Reading a nanobody interface with the bleomycin resistance protein

The target is the bleomycin resistance protein: MPGNINTPSFGRACPILRIFDEAKAREFYVDFLGFSVDWEHRFGENFPLYMQISRAGLVLHLSGHHGDATPGSTVFVETVGVQTYQRELAAKDYTYMKPVVETLPWGKQMEVTDPFGNRIRFCERQEAKSA

The starting binder is a nanobody: QVQLQESGGGLVQAGGSLRLSCAASGNTSRLSFRGWYRQAPGKEREFVASILPSGATDYADSVKGRFTISRDNAKNTVYLQMNSLKPEDTAVYYCAVVLISIDPSKGPEEYWGQGTQVTVSS

Structure prediction before any mutation:
Amino acid sequence: MPGNINTPSFGRACPILRIFDEAKAREFYVDFLGFSVDWEHRFGENFPLYMQISRAGLVLHLSGHHGDATPGSTVFVETVGVQTYQRELAAKDYTYMKPVVETLPWGKQMEVTDPFGNRIRFCERQEAKSA
Amino acid sequence: QVQLQESGGGLVQAGGSLRLSCAASGNTSRLSFRGWYRQAPGKEREFVASILPSGATDYADSVKGRFTISRDNAKNTVYLQMNSLKPEDTAVYYCAVVLISIDPSKGPEEYWGQGTQVTVSS
Repeated sequence: MPGNINTPSFGRACPILRIFDEAKAREFYVDFLGFSVDWEHRFGENFPLYMQISRAGLVLHLSGHHGDATPGSTVFVETVGVQTYQRELAAKDYTYMKPVVETLPWGKQMEVTDPFGNRIRFCERQEAKSA
Repeated sequence: QVQLQESGGGLVQAGGSLRLSCAASGNTSRLSFRGWYRQAPGKEREFVASILPSGATDYADSVKGRFTISRDNAKNTVYLQMNSLKPEDTAVYYCAVVLISIDPSKGPEEYWGQGTQVTVSS
């Protein structure tokens, strides 16, 4: 089932995104993008948050810790139903962006940018015709 | 199950140094957040230092510049180097491990050591 020493296999990737404001992170990822909070951790009351969120198979970590992740990262996510997701997001009252689906040579893509400069590209690939 | 064993505590004069160790054993194959806490008599337990899987560290203001957390992943051991010790650092020091998994069906698991006494005399 898993790979072996001569033929590796890879499991789920989990991007770790740097955050700087917990309230704005929850507003963007939970309230706007509709992710669920799986768990969160903090070493003490006034110390940085570390949080796992997920939706529909996508798992992300959000880290408030200095040096734990590079700010302004970009994640590309193969997506089914990107237009439906765009309609969901457009129906919400998120003041800072109205995401759009753009048609590109490789598919339909909706890019969102969080308050910290991280970007997620939800891309529904379109099959090319065989030659 | 994870077991944590602290060592390296003891009696030391103010201005001295100690190095605490926290060896983890058992099922430690998951990623972990590691930290040190302390509790003085009659006071609440307080955070001292932490190290994340990435190597990122953090410290309580009261110990910054004097304490250093480090690790040896091959030995499953985390260290706390305590320099320029003060009587106010007298406490029982605990290590903690939080095991995490990106598997959504597995929540975090927190484990604590039994503690090691550090006494700093003036």

Residues are numbered sequentially along each chain, not by an antibody scheme. All structures and binding effects here are computed, so experiments might tell a different story.

The site spans target strands bearing W39, H41, Y50 and Q52, and loops bearing R12, C14, F43, F47, H65 and D68. It offers aromatic rings to pack against and polar groups to pair with. The binder meets it with all three CDR loops and part of its framework.

Would G35L make the binder better? Probably not; it looks worse. In CDR1, the binder's glycine only grazes target F43, whereas leucine packs against it. Binder D58 also gains a hydrogen bond to target H65, but binder F33 loses target W39. The added bulk may disturb a neighboring fit that matters more, and we keep the starting design.

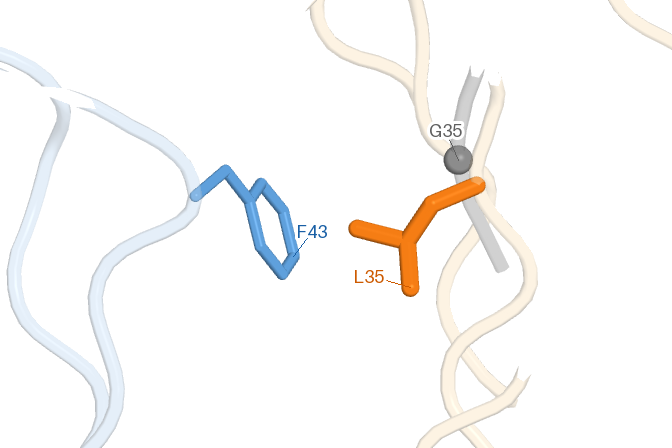
G35L beside target F43, with the old side chain in gray, the new one in orange and target residues in blue. In every panel, a dashed line is a polar contact in that particular model; a bond that most other predictions lack is treated as absent in the text.

After I100Y+I102E, does predicted binding go down? Yes, sharply. In the binder's CDR3, I100 packs against target W39, while I102 lies against target R12 and C14 and hydrogen bonds to R12 through its backbone. The mutant cannot be placed reliably on the target. Glutamate near arginine sounds attractive, but the added charge or the larger ring may spoil a nonpolar fit.

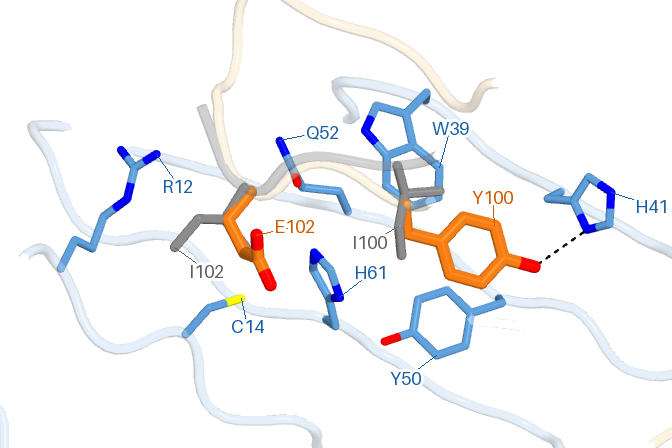
I100Y+I102E with target residues including R12, C14 and W39.

How does S50L+D58E alter the predicted interaction? It diminishes it. These binder residues sit in CDR2, S50 against target F43 and D58 against target F47. Both side chains grow, and the binding arrangement becomes uncertain. Crowding near the two rings is plausible, though we cannot single out either mutation.

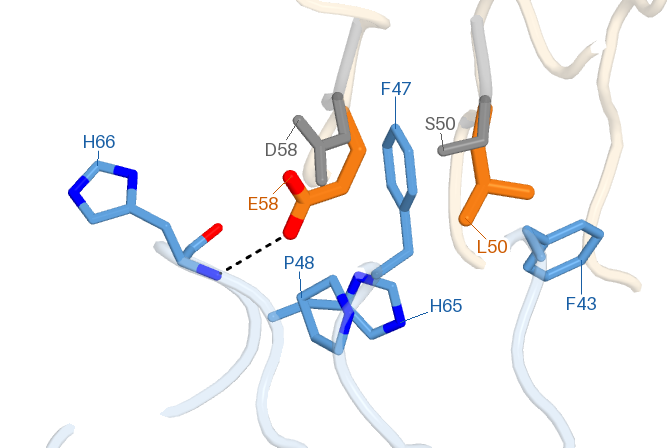
S50L+D58E with target residues including F43, F47 and H65.

Does S54G+I102V leave predicted binding better or worse than in the best design so far? Worse. Glycine removes the hydrogen bond from binder S54, in CDR2, to target D68. In CDR3, the shorter valine keeps target C14 but loses R12, its backbone bonding to target Q52 instead. Either loss could contribute.

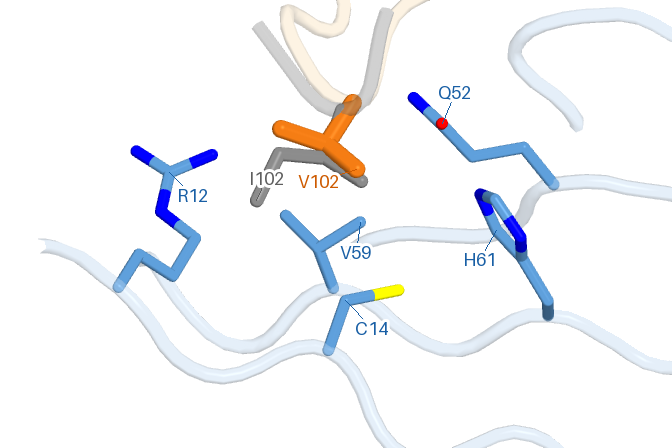
I102V with target residues including R12, C14 and Q52.

Suppose S50P+Y59H were present: would we expect a poorer binder? Yes, a poorer one. In CDR2, proline keeps the serine's contact with target F43 and adds target F47, while histidine gives up the tyrosine's faint touch on that same F47. Proline also restricts the backbone, which may cost more than the extra packing returns.

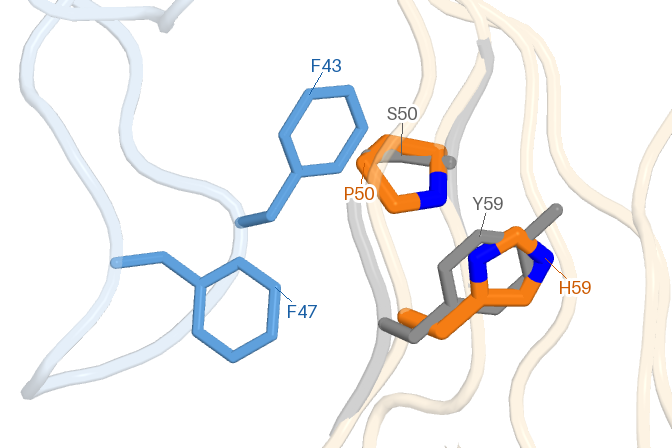
S50P+Y59H beside target F43 and F47.

Would S50R+I102T improve the binder? Probably not; it looks far worse, with no dependable placement on the target. A long, charged arginine replaces the small binder serine beside target F43, and polar threonine replaces the isoleucine against target R12 and C14. Either could be a poor match for its surroundings.

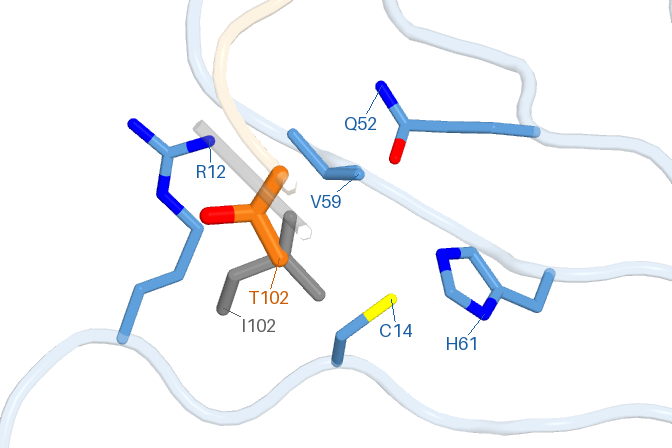
I102T with target residues including R12, C14 and Q52.

With V98P, is binding expected to fall? Yes, a long way. Binder V98, at the start of CDR3, packs against target H41, and with proline no convincing complex emerges. The two residues are similar in size, so the likelier problem is the backbone: proline has no amide hydrogen and may distort the base of the loop.

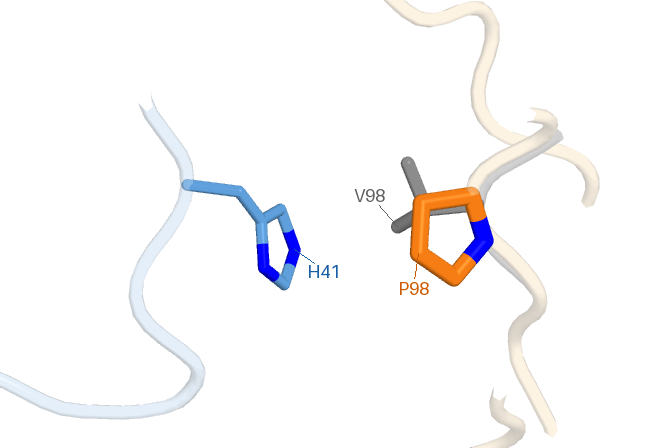
V98P beside target H41.

What does F33Y+S101A do to the modelled interaction? It weakens it. Binder F33, in CDR1, packs against target W39, H41, F43 and Y50, but tyrosine keeps only the last two. In CDR3, alanine brushes target W39 and Q52 just as serine did. Binder L52 also loses target F43, A56 loses target D68, and I102 loses its hydrogen bond to target R12. The added hydroxyl may shift the whole fit, though it is not tested alone.

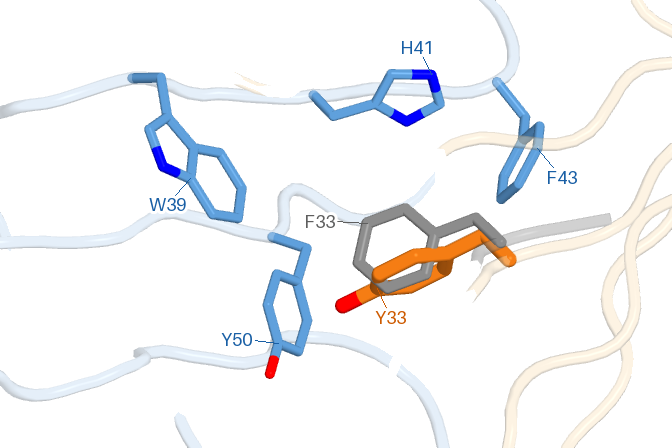
F33Y among target W39, H41, F43 and Y50.

Is S54R predicted to bind better or worse than the best design so far? Worse. We might hope for a salt bridge with target D68, yet the binder's arginine merely skims D68 and I16. The serine's hydrogen bond goes, as does the packing of binder L52 on target F43. A short hydrogen bond donor seems to suit this spot better than an opposite charge on a long arm.

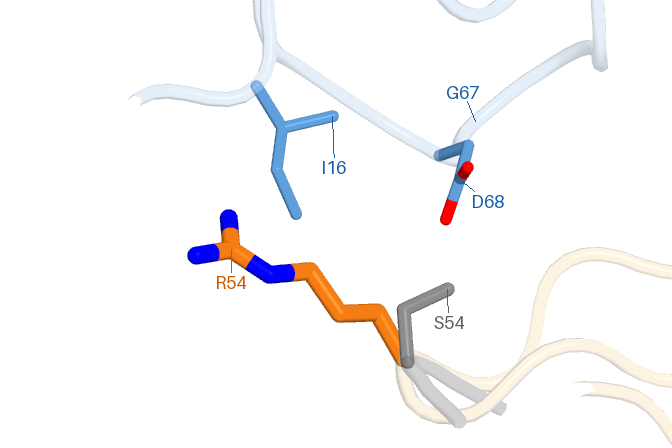
S54R near target I16, G67 and D68.

Suppose we make S50R+I102V: would the binder become poorer? Yes, much poorer by prediction. The mutations alter the binder's contacts with target F43 and with R12 and C14, and no clear arrangement survives. Valine at 102 still allowed a defined complex when paired with S54G, so suspicion falls on arginine crowding F43.

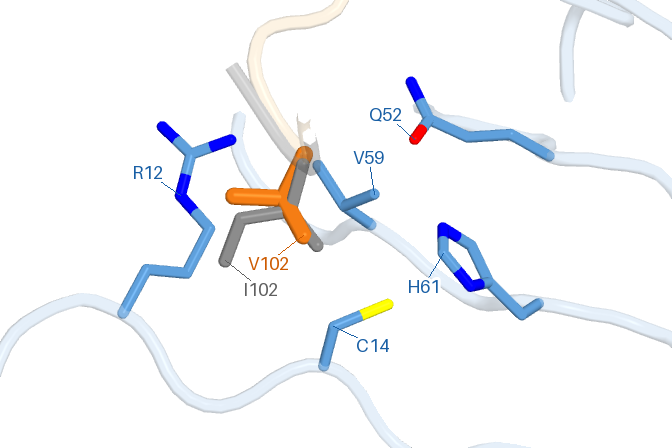
I102V with target residues including R12, C14 and Q52.

Would F33Q+I100M make a better binder? Probably not; it looks far worse, and its position on the target is unresolved. Both original binder residues pack against target W39, and F33 reaches three more rings. Trading a flat aromatic face and a branched side chain for two flexible ones plausibly loosens this cluster.

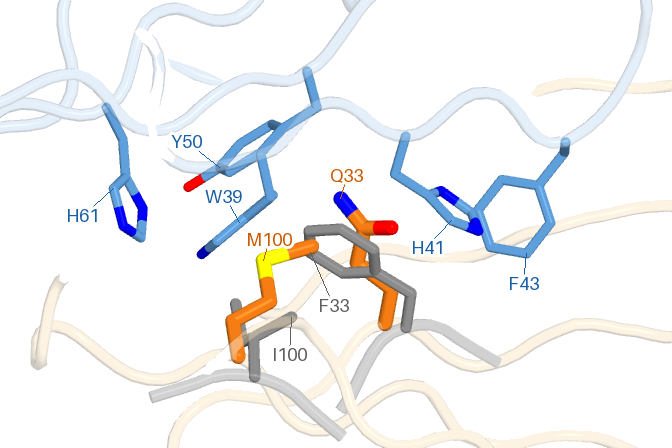
F33Q+I100M with target residues including W39, H41, F43 and Y50.

After S54I+D103W, does predicted binding drop? Yes, steeply. Isoleucine cannot make the hydrogen bond that binder S54 offers target D68, and tryptophan replaces a CDR3 aspartate lying lightly against target R12. The mutant finds no trustworthy fit, perhaps because two hydrophobic groups now face charged partners.

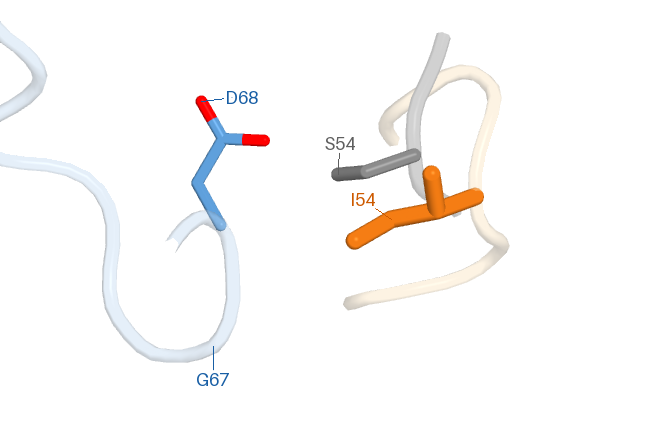
S54I beside target G67 and D68.

How does I100P change the computed interaction? It greatly diminishes it. Isoleucine at binder position 100 lies against target W39, and with proline the complex is no longer well defined. Lost packing, a bent CDR3 or both could be responsible.

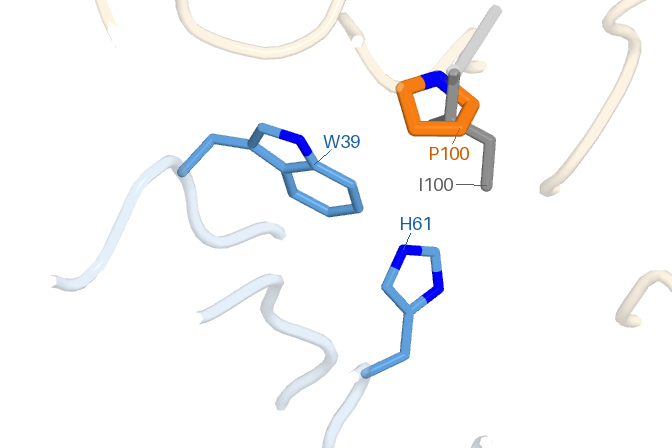
I100P near target W39 and H61.

Does R34M+S105G leave predicted binding better or worse than in the best design so far? Better. In CDR1, methionine only grazes target F43, as arginine did, and CDR3 position 105 has no lasting target contact before or after. The contacts do not explain the gain. We carry both mutations forward.

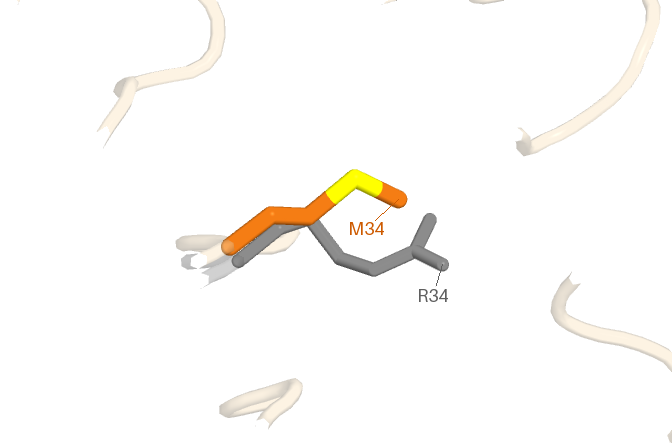
R34M, with no target residue close enough to be drawn.

Suppose S54K+A56N were added: would we expect a poorer binder? Yes, far poorer than the new best design so far. Binder S54 and A56 both nestle against target D68, the serine also hydrogen bonding to it. With larger residues, the binder has no reliable placement. As with arginine at 54, a positive charge seems no substitute for a close fit.

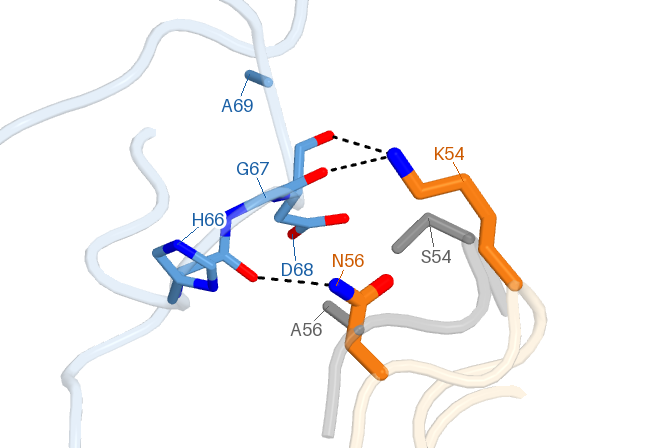
S54K+A56N beside target H66, G67, D68 and A69.

Would D58T make the binder better? Probably, yes. This CDR2 position packs against target F47 before and after. Threonine drops the negative charge and brings a methyl group, which may suit an aromatic neighbor better. D58T joins R34M+S105G in the best design so far.

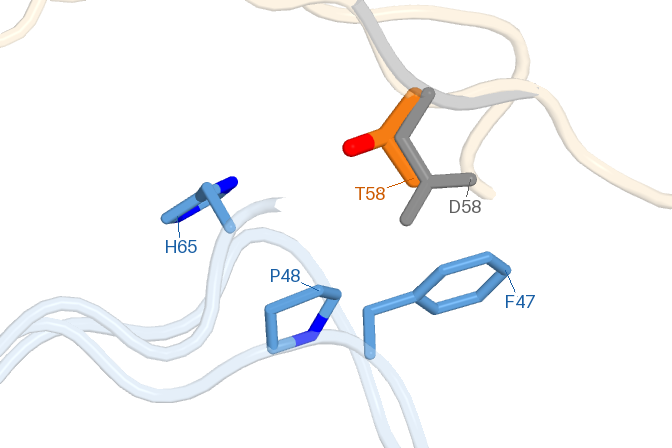
D58T near target F47, P48 and H65.

After L31R+G107L, does predicted binding go down? No, it goes up instead. In CDR1, binder L31 has no steady partner, while arginine just reaches target I16 and H61. In CDR3, leucine keeps the glycine's light touch on target W39 and extends it to D38. Such faint contacts explain little, and neither mutation can claim the gain alone. We keep both.

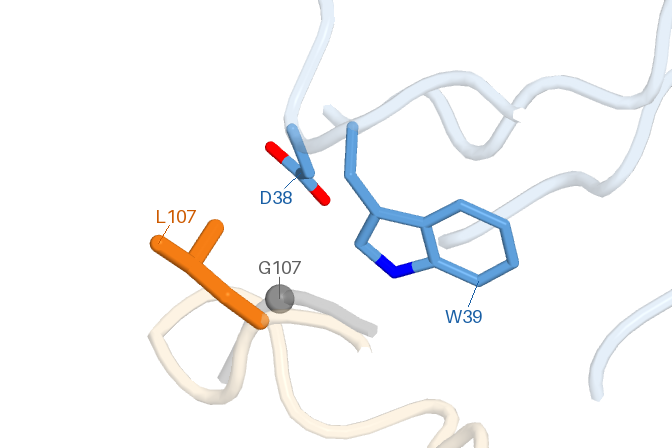
G107L beside target D38 and W39.

The best design overall carries L31R+R34M+D58T+S105G+G107L: QVQLQESGGGLVQAGGSLRLSCAASGNTSRRSFMGWYRQAPGKEREFVASILPSGATTYADSVKGRFTISRDNAKNTVYLQMNSLKPEDTAVYYCAVVLISIDPGKLPEEYWGQGTQVTVSS

It is predicted to bind far better than the start, with moderate confidence in the interface. Binder D103 now forms a salt bridge with target R12, the backbones of I102 and D103 hydrogen bond to target Q52, and P104 packs against target V59. None of those binder residues is itself mutated.

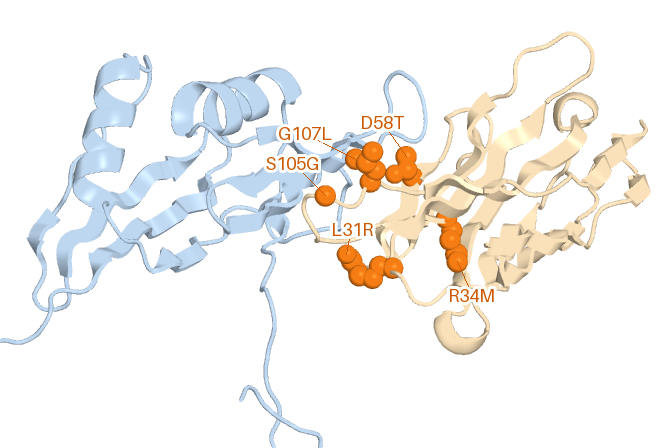
The final complex, with the target in pale blue, the binder in pale orange and side chains that differ from the start as orange spheres.

So what does this target want? The predictions favor keeping the binder's aromatic and nonpolar center: F33 among target W39, H41, F43 and Y50, V98 against H41, and I100 and P108 against W39. Binder framework residues Y37 and F47, never varied here, cover target F43, with Y37 also bonding to its backbone. Around that center, the predictions favor small binder residues at 35, 50 and 56, serine at 54 to hydrogen bond with target D68, and neutral threonine at 58 against target F47. Near target R12, they retain binder I102 for packing and D103 for charge pairing.

They disfavor proline at binder positions 98 and 100, long positive side chains at 50 and 54, and changes to F33, though several of these lessons rest on paired mutations. Room for predicted improvement lies at position 58 and among residues with little or no target contact, while the central packing is best preserved.